# Mutating a nanobody against a Trm112 family protein

This site on a Trm112 family protein from Pseudomonadota poses a mixed chemical problem. Aliphatic side chains lie beside acidic ones, so a binder must cover a greasy surface without stranding carboxylates away from water or polar partners. All structures and outcomes here are computed predictions, and none comes from an experiment.

Target sequence: MDTKHLDMIVCPVTKSPLQHLDSERLAQMNTAIDAGGVHNHAEQSVSESLGEALVTHDGRVIYPIVDGIPILLEEESIDWNQIVE

Starting nanobody: QVQLQESGGGLVQAGSSLRLACAATGSDSIPHLMGWYRQAPGKQRGMVAIISSSGRTIYADSVKGRFTISRDNAKNTVYLQMNSLKPEDTATYYCHAVDLIPGDGYYGVAHYWGQGTQVTVSS

Here is the predicted structure of the unmutated complex.
Amino acid sequence: MDTKHLDMIVCPVTKSPLQHLDSERLAQMNTAIDAGGVHNHAEQSVSESLGEALVTHDGRVIYPIVDGIPILLEEESIDWNQIVE
Amino acid sequence: QVQLQESGGGLVQAGSSLRLACAATGSDSIPHLMGWYRQAPGKQRGMVAIISSSGRTIYADSVKGRFTISRDNAKNTVYLQMNSLKPEDTATYYCHAVDLIPGDGYYGVAHYWGQGTQVTVSS
């Protein structure tokens, strides 16, 4: 994803700005996805590793990026608490 | 402005197949991500399948092995082949597209939705 306009992209629910999920947290998320315990907001199991993602500044809500396009739908979002709790 | 038009829904018996089509019209730009979402009464809308312009596909676990998404870039059309249909697949199926919004005031992504097509699977 081209990052030069990232500060103009906001969470569709809270309207708060989003940032790239850093590579270390992305790896933690992908480890949890591979283990089979991650669900999105629509309660669907997330079974595909993510190449990139965006996150709210509080670190709580993750939005997947597919082929450089952030989907930015609440139903696709992932709560970070699943990964560390 | 991109417009999405679904077709191919209907009433079928369990075990049957249907093929949905979604034609994208109205712009020189083809949306990069296209796919299908579905919503049954009393449920949240959820992803069924996504396909990118590079051909990458993602499926909901509940449809893997039964549904196949494909894209005909020459016709700006995305298809969902639905095999071995179950009553649980009964829903309104919405075509969806996502692309980045170009311009000076870059604010996020453009979402495009079709009006929906009903799929009903009887036992």

Numbering is sequential along each chain and follows no antibody scheme. Mutated residues always belong to the nanobody, and each round is compared with the incumbent, the best design so far.

## Round 1: L100A

L100A has a negative predicted effect. In CDR3, L100 rests against target I69, whereas the alanine variant has no reliable pose. The longer side chain probably supplies hydrophobic contact that a methyl group cannot.

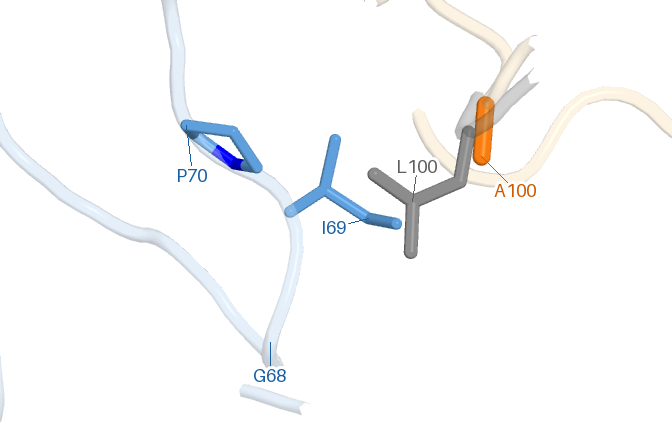
L100A beside target G68, I69 and P70, with the old side chain gray, the new one orange and target residues blue. Throughout, dashed lines are the polar contacts of just the one model drawn; the text goes by what most predictions agree on, which may be fewer bonds.

## Round 2: Y106F and V109I

Together, Y106F and V109I are predicted to be neutral, so the incumbent stays. Y106 grazes target H5 and M8, while phenylalanine settles against M8. I109 keeps valine's contacts with target P70 and L72 and adds I9. This extra nonpolar contact from CDR3 brings no evident advantage.

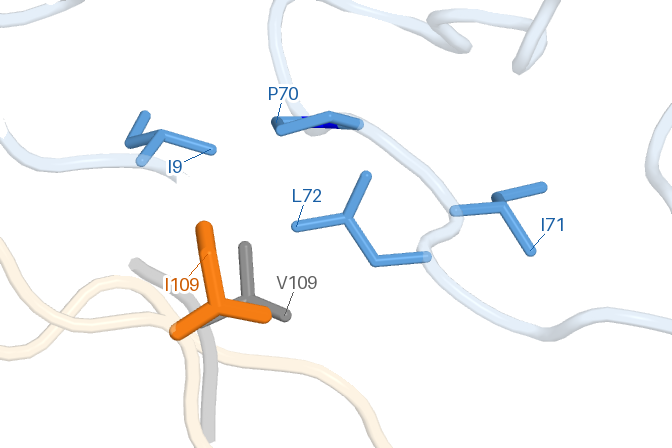
V109I among target I9, P70, I71 and L72.

## Round 3: L33V, R56D and H111Y

For L33V, R56D and H111Y, the predicted effect is strongly negative. In CDR1, L33 originally covers target V66, I69 and I71, while H111 in CDR3 touches target L73 and hydrogen-bonds to the I71 backbone. The variant cannot be placed reliably. Lost packing or repulsion between binder D56 and target D67 could contribute, but neither is isolated.

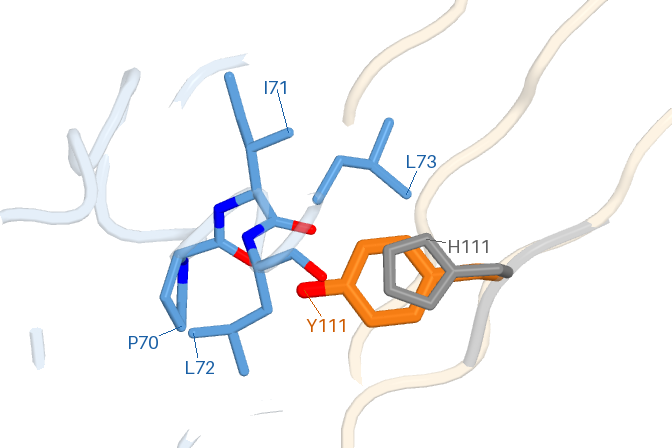
H111Y laid onto the incumbent's pose, with target P70, I71, L72 and L73.

## Round 4: I50M

I50M alone produces a strongly negative predicted effect. This CDR2 isoleucine only brushes target I71 and E76, so its contacts do not explain why the variant lacks a dependable pose. Its branched shape may support neighboring binder residues.

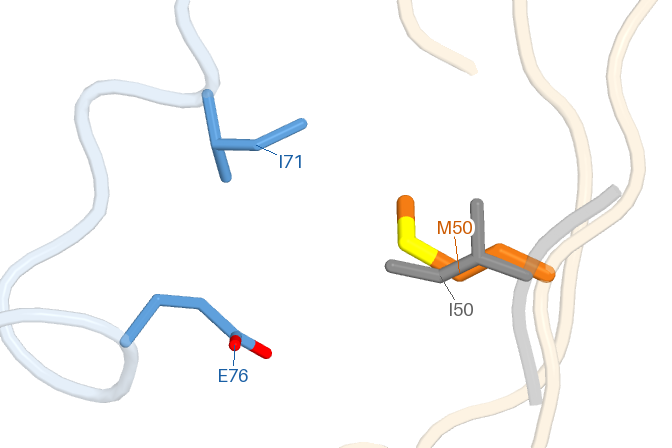
I50M near target I71 and E76.

## Round 5: L33R, S52W and D99T

The predicted effect of L33R, S52W and D99T is strongly negative, and no convincing complex emerges. Arginine brings charge to a position facing the target's aliphatic patch, and tryptophan removes the CDR2 hydroxyl that bonds to target D67. Either could be costly, and D99, despite having no stable target contact, might matter to CDR3 shape.

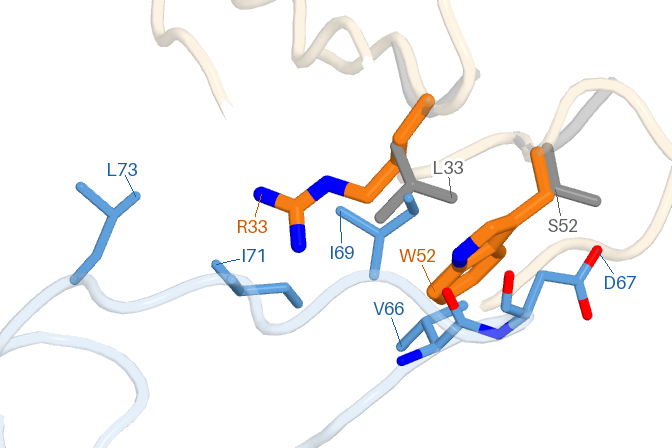
L33R and S52W laid onto the incumbent's pose, with target V66, D67, I69, I71 and L73.

## Round 6: H32L, R56S and L100V

Combining H32L, R56S and L100V is strongly negative in the prediction. Binder H32 and L100 both lie against target I69, while R56 makes only glancing contacts. The variant's placement is uncertain, perhaps because two partners of that isoleucine change shape at once.

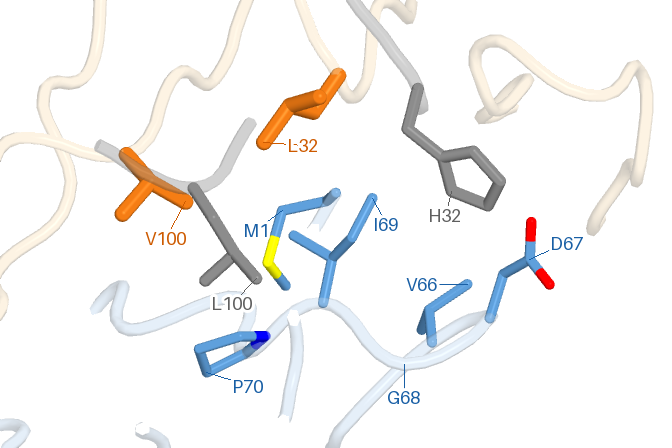
H32L and L100V with target M1 and the loop from V66 to P70.

## Round 7: S54Y

With S54Y, the predicted effect is negative. S54 in CDR2 hydrogen-bonds to target D67, and the variant yields no trustworthy pose. Tyrosine retains a hydroxyl but probably holds it too far out to replace serine's.

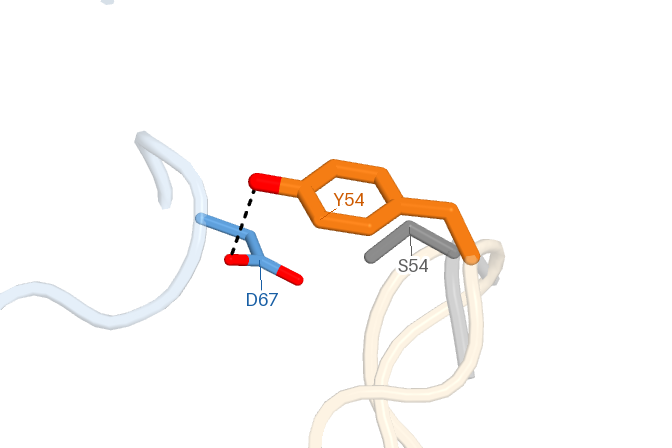
S54Y beside target D67.

## Round 8: Y106T

Y106T has a positive predicted effect and enters the incumbent. Tyrosine skims target H5 and M8, whereas threonine makes no persistent contact here. The contacts do not explain the gain, though a smaller, branched residue may suit the CDR3 conformation.

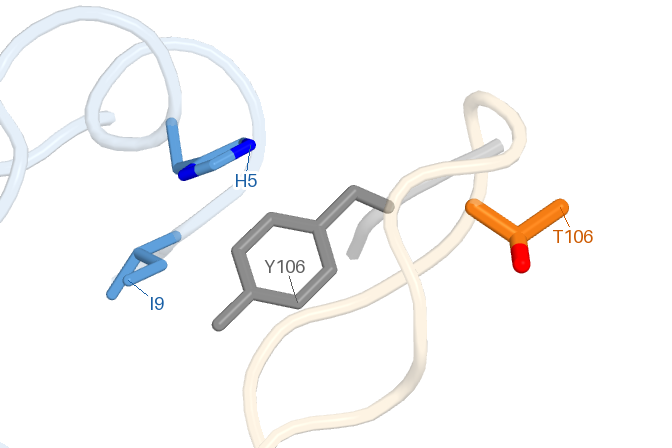
Y106T with target H5 and I9.

## Round 9: S52K and H96F

S52K with H96F gives a strongly negative predicted effect. Before mutation, S52 bonds to target D67 and H96 in CDR3 lightly touches target L73; afterward, the pose is unresolved. Lysine complements aspartate in charge but may be too long here, although its effect cannot be separated from that of H96F.

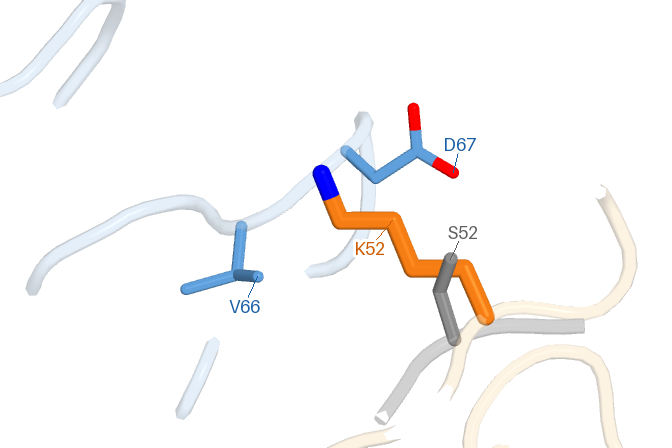
S52K near target V66 and D67.

## Round 10: S52P, S54W and H111F

The prediction for S52P, S54W and H111F is strongly negative, with no reliable binding geometry. Both hydroxyls serving target D67 disappear, as does the imidazole that now bonds to the target's L72 backbone. Losing these polar groups is a plausible cause, as is distortion of CDR2 by proline.

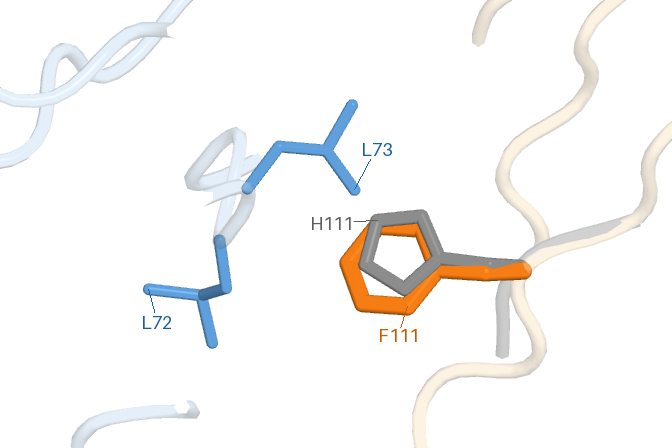
H111F laid onto the incumbent's pose, with target L72 and L73.

## Round 11: S52T, R56K and H111N

For S52T, R56K and H111N, the predicted effect is positive, and all three are carried forward. Threonine preserves serine's hydrogen bond and packing with target D67 while adding a methyl group. K56 stays cationic and grazes target V66 instead of D67. N111 gives up histidine's backbone bond and only brushes target L72 and L73, so that bond appears dispensable in this combination. No single mutation can claim the gain.

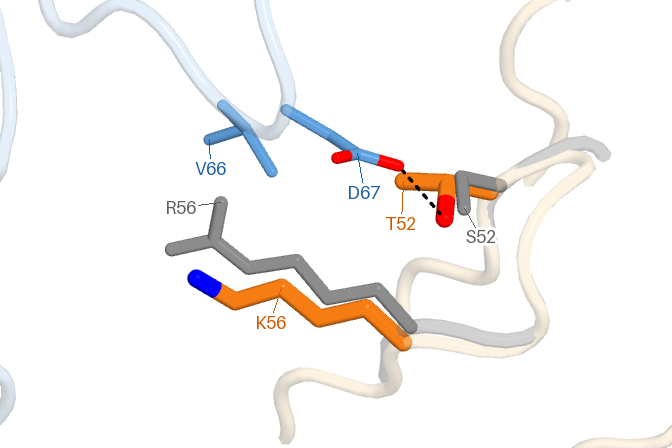
S52T and R56K beside target V66 and D67.

## Round 12: Y107F

Y107F is neutral in the prediction and is not retained. Either ring in CDR3 lies against target H5, suggesting that the hydroxyl contributes little. Elsewhere, binder Q44 loses its packing against target H41.

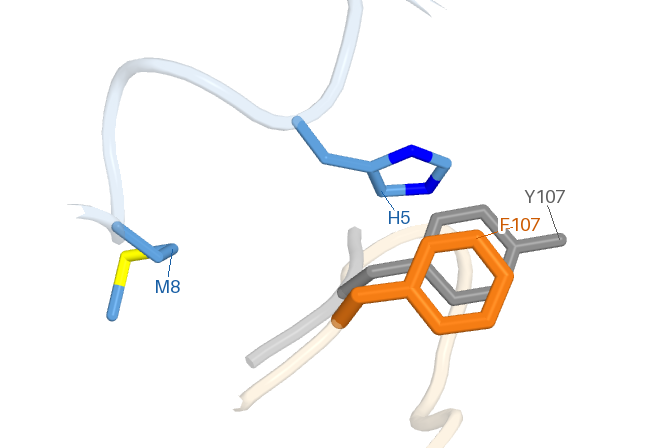
Y107F with target H5 and M8.

## Round 13: L33D, S54P and V98A

A strongly negative predicted effect follows L33D, S54P and V98A. The pose shifts: D33 bonds to the target's M1 backbone instead of covering the aliphatic patch, P54 loses the bond to target D67, and A98 leaves target I69 to graze M1. Binder Y37 also releases target E76. Burying a carboxylate on a nonpolar surface is costly, which may help drive the rearrangement.

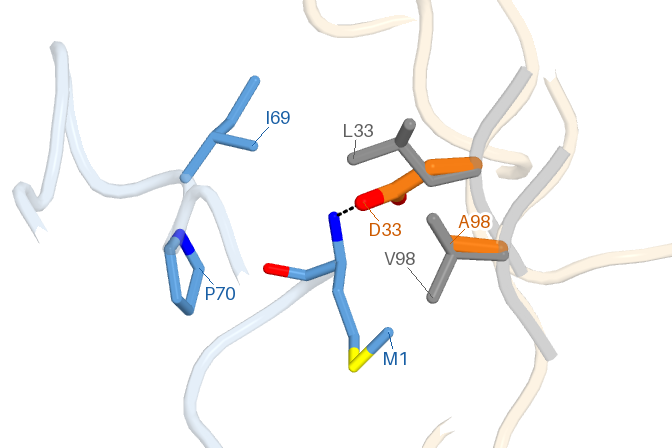
L33D and V98A with target M1, I69 and P70, the incumbent laid onto the variant's pose.

## Round 14: Y107P and G108D

Y107P and G108D leave the prediction essentially unchanged, and neither is kept. Proline maintains the contact with target H5, so an aromatic ring seems unnecessary there. G108 scarcely meets target M8, and aspartate finds no lasting partner.

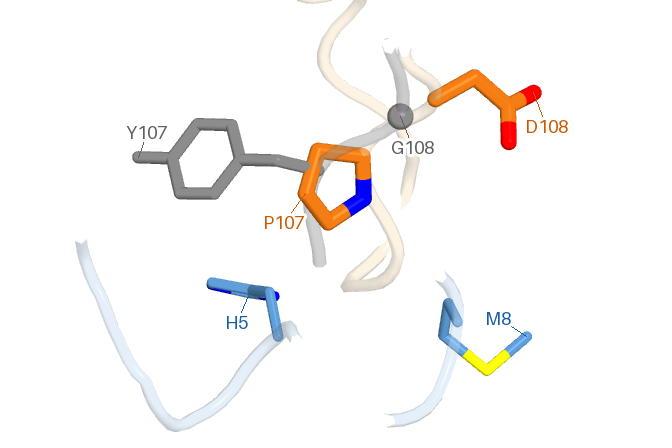
Y107P and G108D near target H5 and M8.

## Round 15: H32Y and T106Y

Pairing H32Y with T106Y has a strongly negative predicted effect. T106 by now touches target M8, and the restored tyrosine also reaches V10 and P17. However, the nanobody shifts: residue 32 trades target I69 for M1, and binder L33 and Y37 lose target I71 and E76, respectively. The new contacts apparently fail to compensate for those lost.

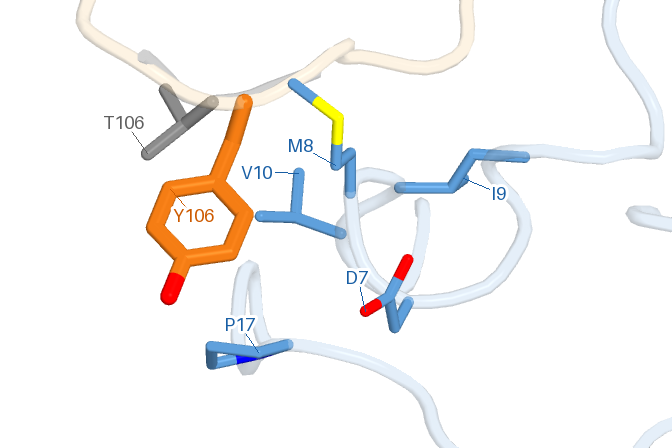
T106Y with target D7, M8, I9, V10 and P17, the incumbent laid onto the variant's pose.

## Round 16: P102K and A110S

The predicted effect of P102K and A110S is positive, and both join the incumbent. Neither CDR3 position contacts the target consistently, before or after. Binder Y107 gains packing against target M8 and I9, while binder L33 loses target I71. The benefit may therefore be indirect, through an altered loop conformation.

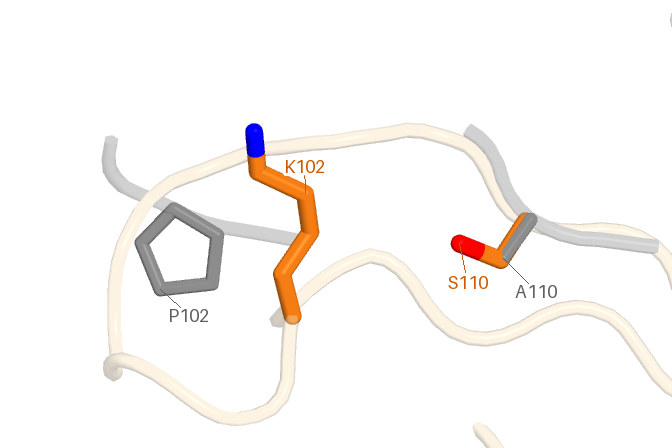
P102K and A110S, the incumbent laid onto the variant's pose, with no target residue close enough to draw.

## The resulting design and the target's preferences

The best design carries S52T, R56K, P102K, Y106T, A110S and H111N. It is predicted to be far better than the start, and its interface is modelled with confidence.

Final sequence: QVQLQESGGGLVQAGSSLRLACAATGSDSIPHLMGWYRQAPGKQRGMVAIITSSGKTIYADSVKGRFTISRDNAKNTVYLQMNSLKPEDTATYYCHAVDLIKGDGTYGVSNYWGQGTQVTVSS

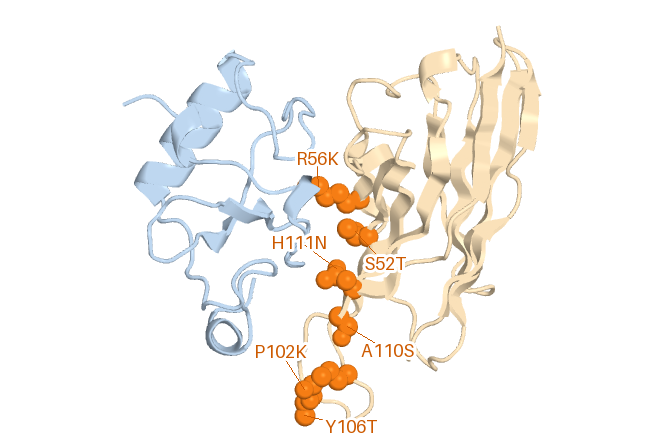
The final complex, with the target pale blue, the binder pale orange and side chains that differ from the start as orange spheres.

The predictions favor close packing over the target's aliphatic loop. Binder H32, L33, V98 and L100 surround target I69, while I50, K56 and I58 cover target V66. Binder V109 meets target P70 and L72, and Y37, H96 and W113 meet target L73. Single mutations support keeping leucine at 100 and isoleucine at 50; the evidence at 32, 33 and 98 comes only from combinations.

Around this patch, the favored design gives the carboxylates partners. Small hydroxyl residues at binder 52 and 54 serve target D67. Framework Y37, R45 and K64, never varied here, pair with target E76, E75 and E48, respectively.

CDR3 is more permissive near target H5 and M8, where the predictions prefer threonine to tyrosine at binder 106 and accept different rings at 107. They argue against shortening the side chains around target I69 or placing bulky residues beside target D67 and, more tentatively, against charge at binder 33.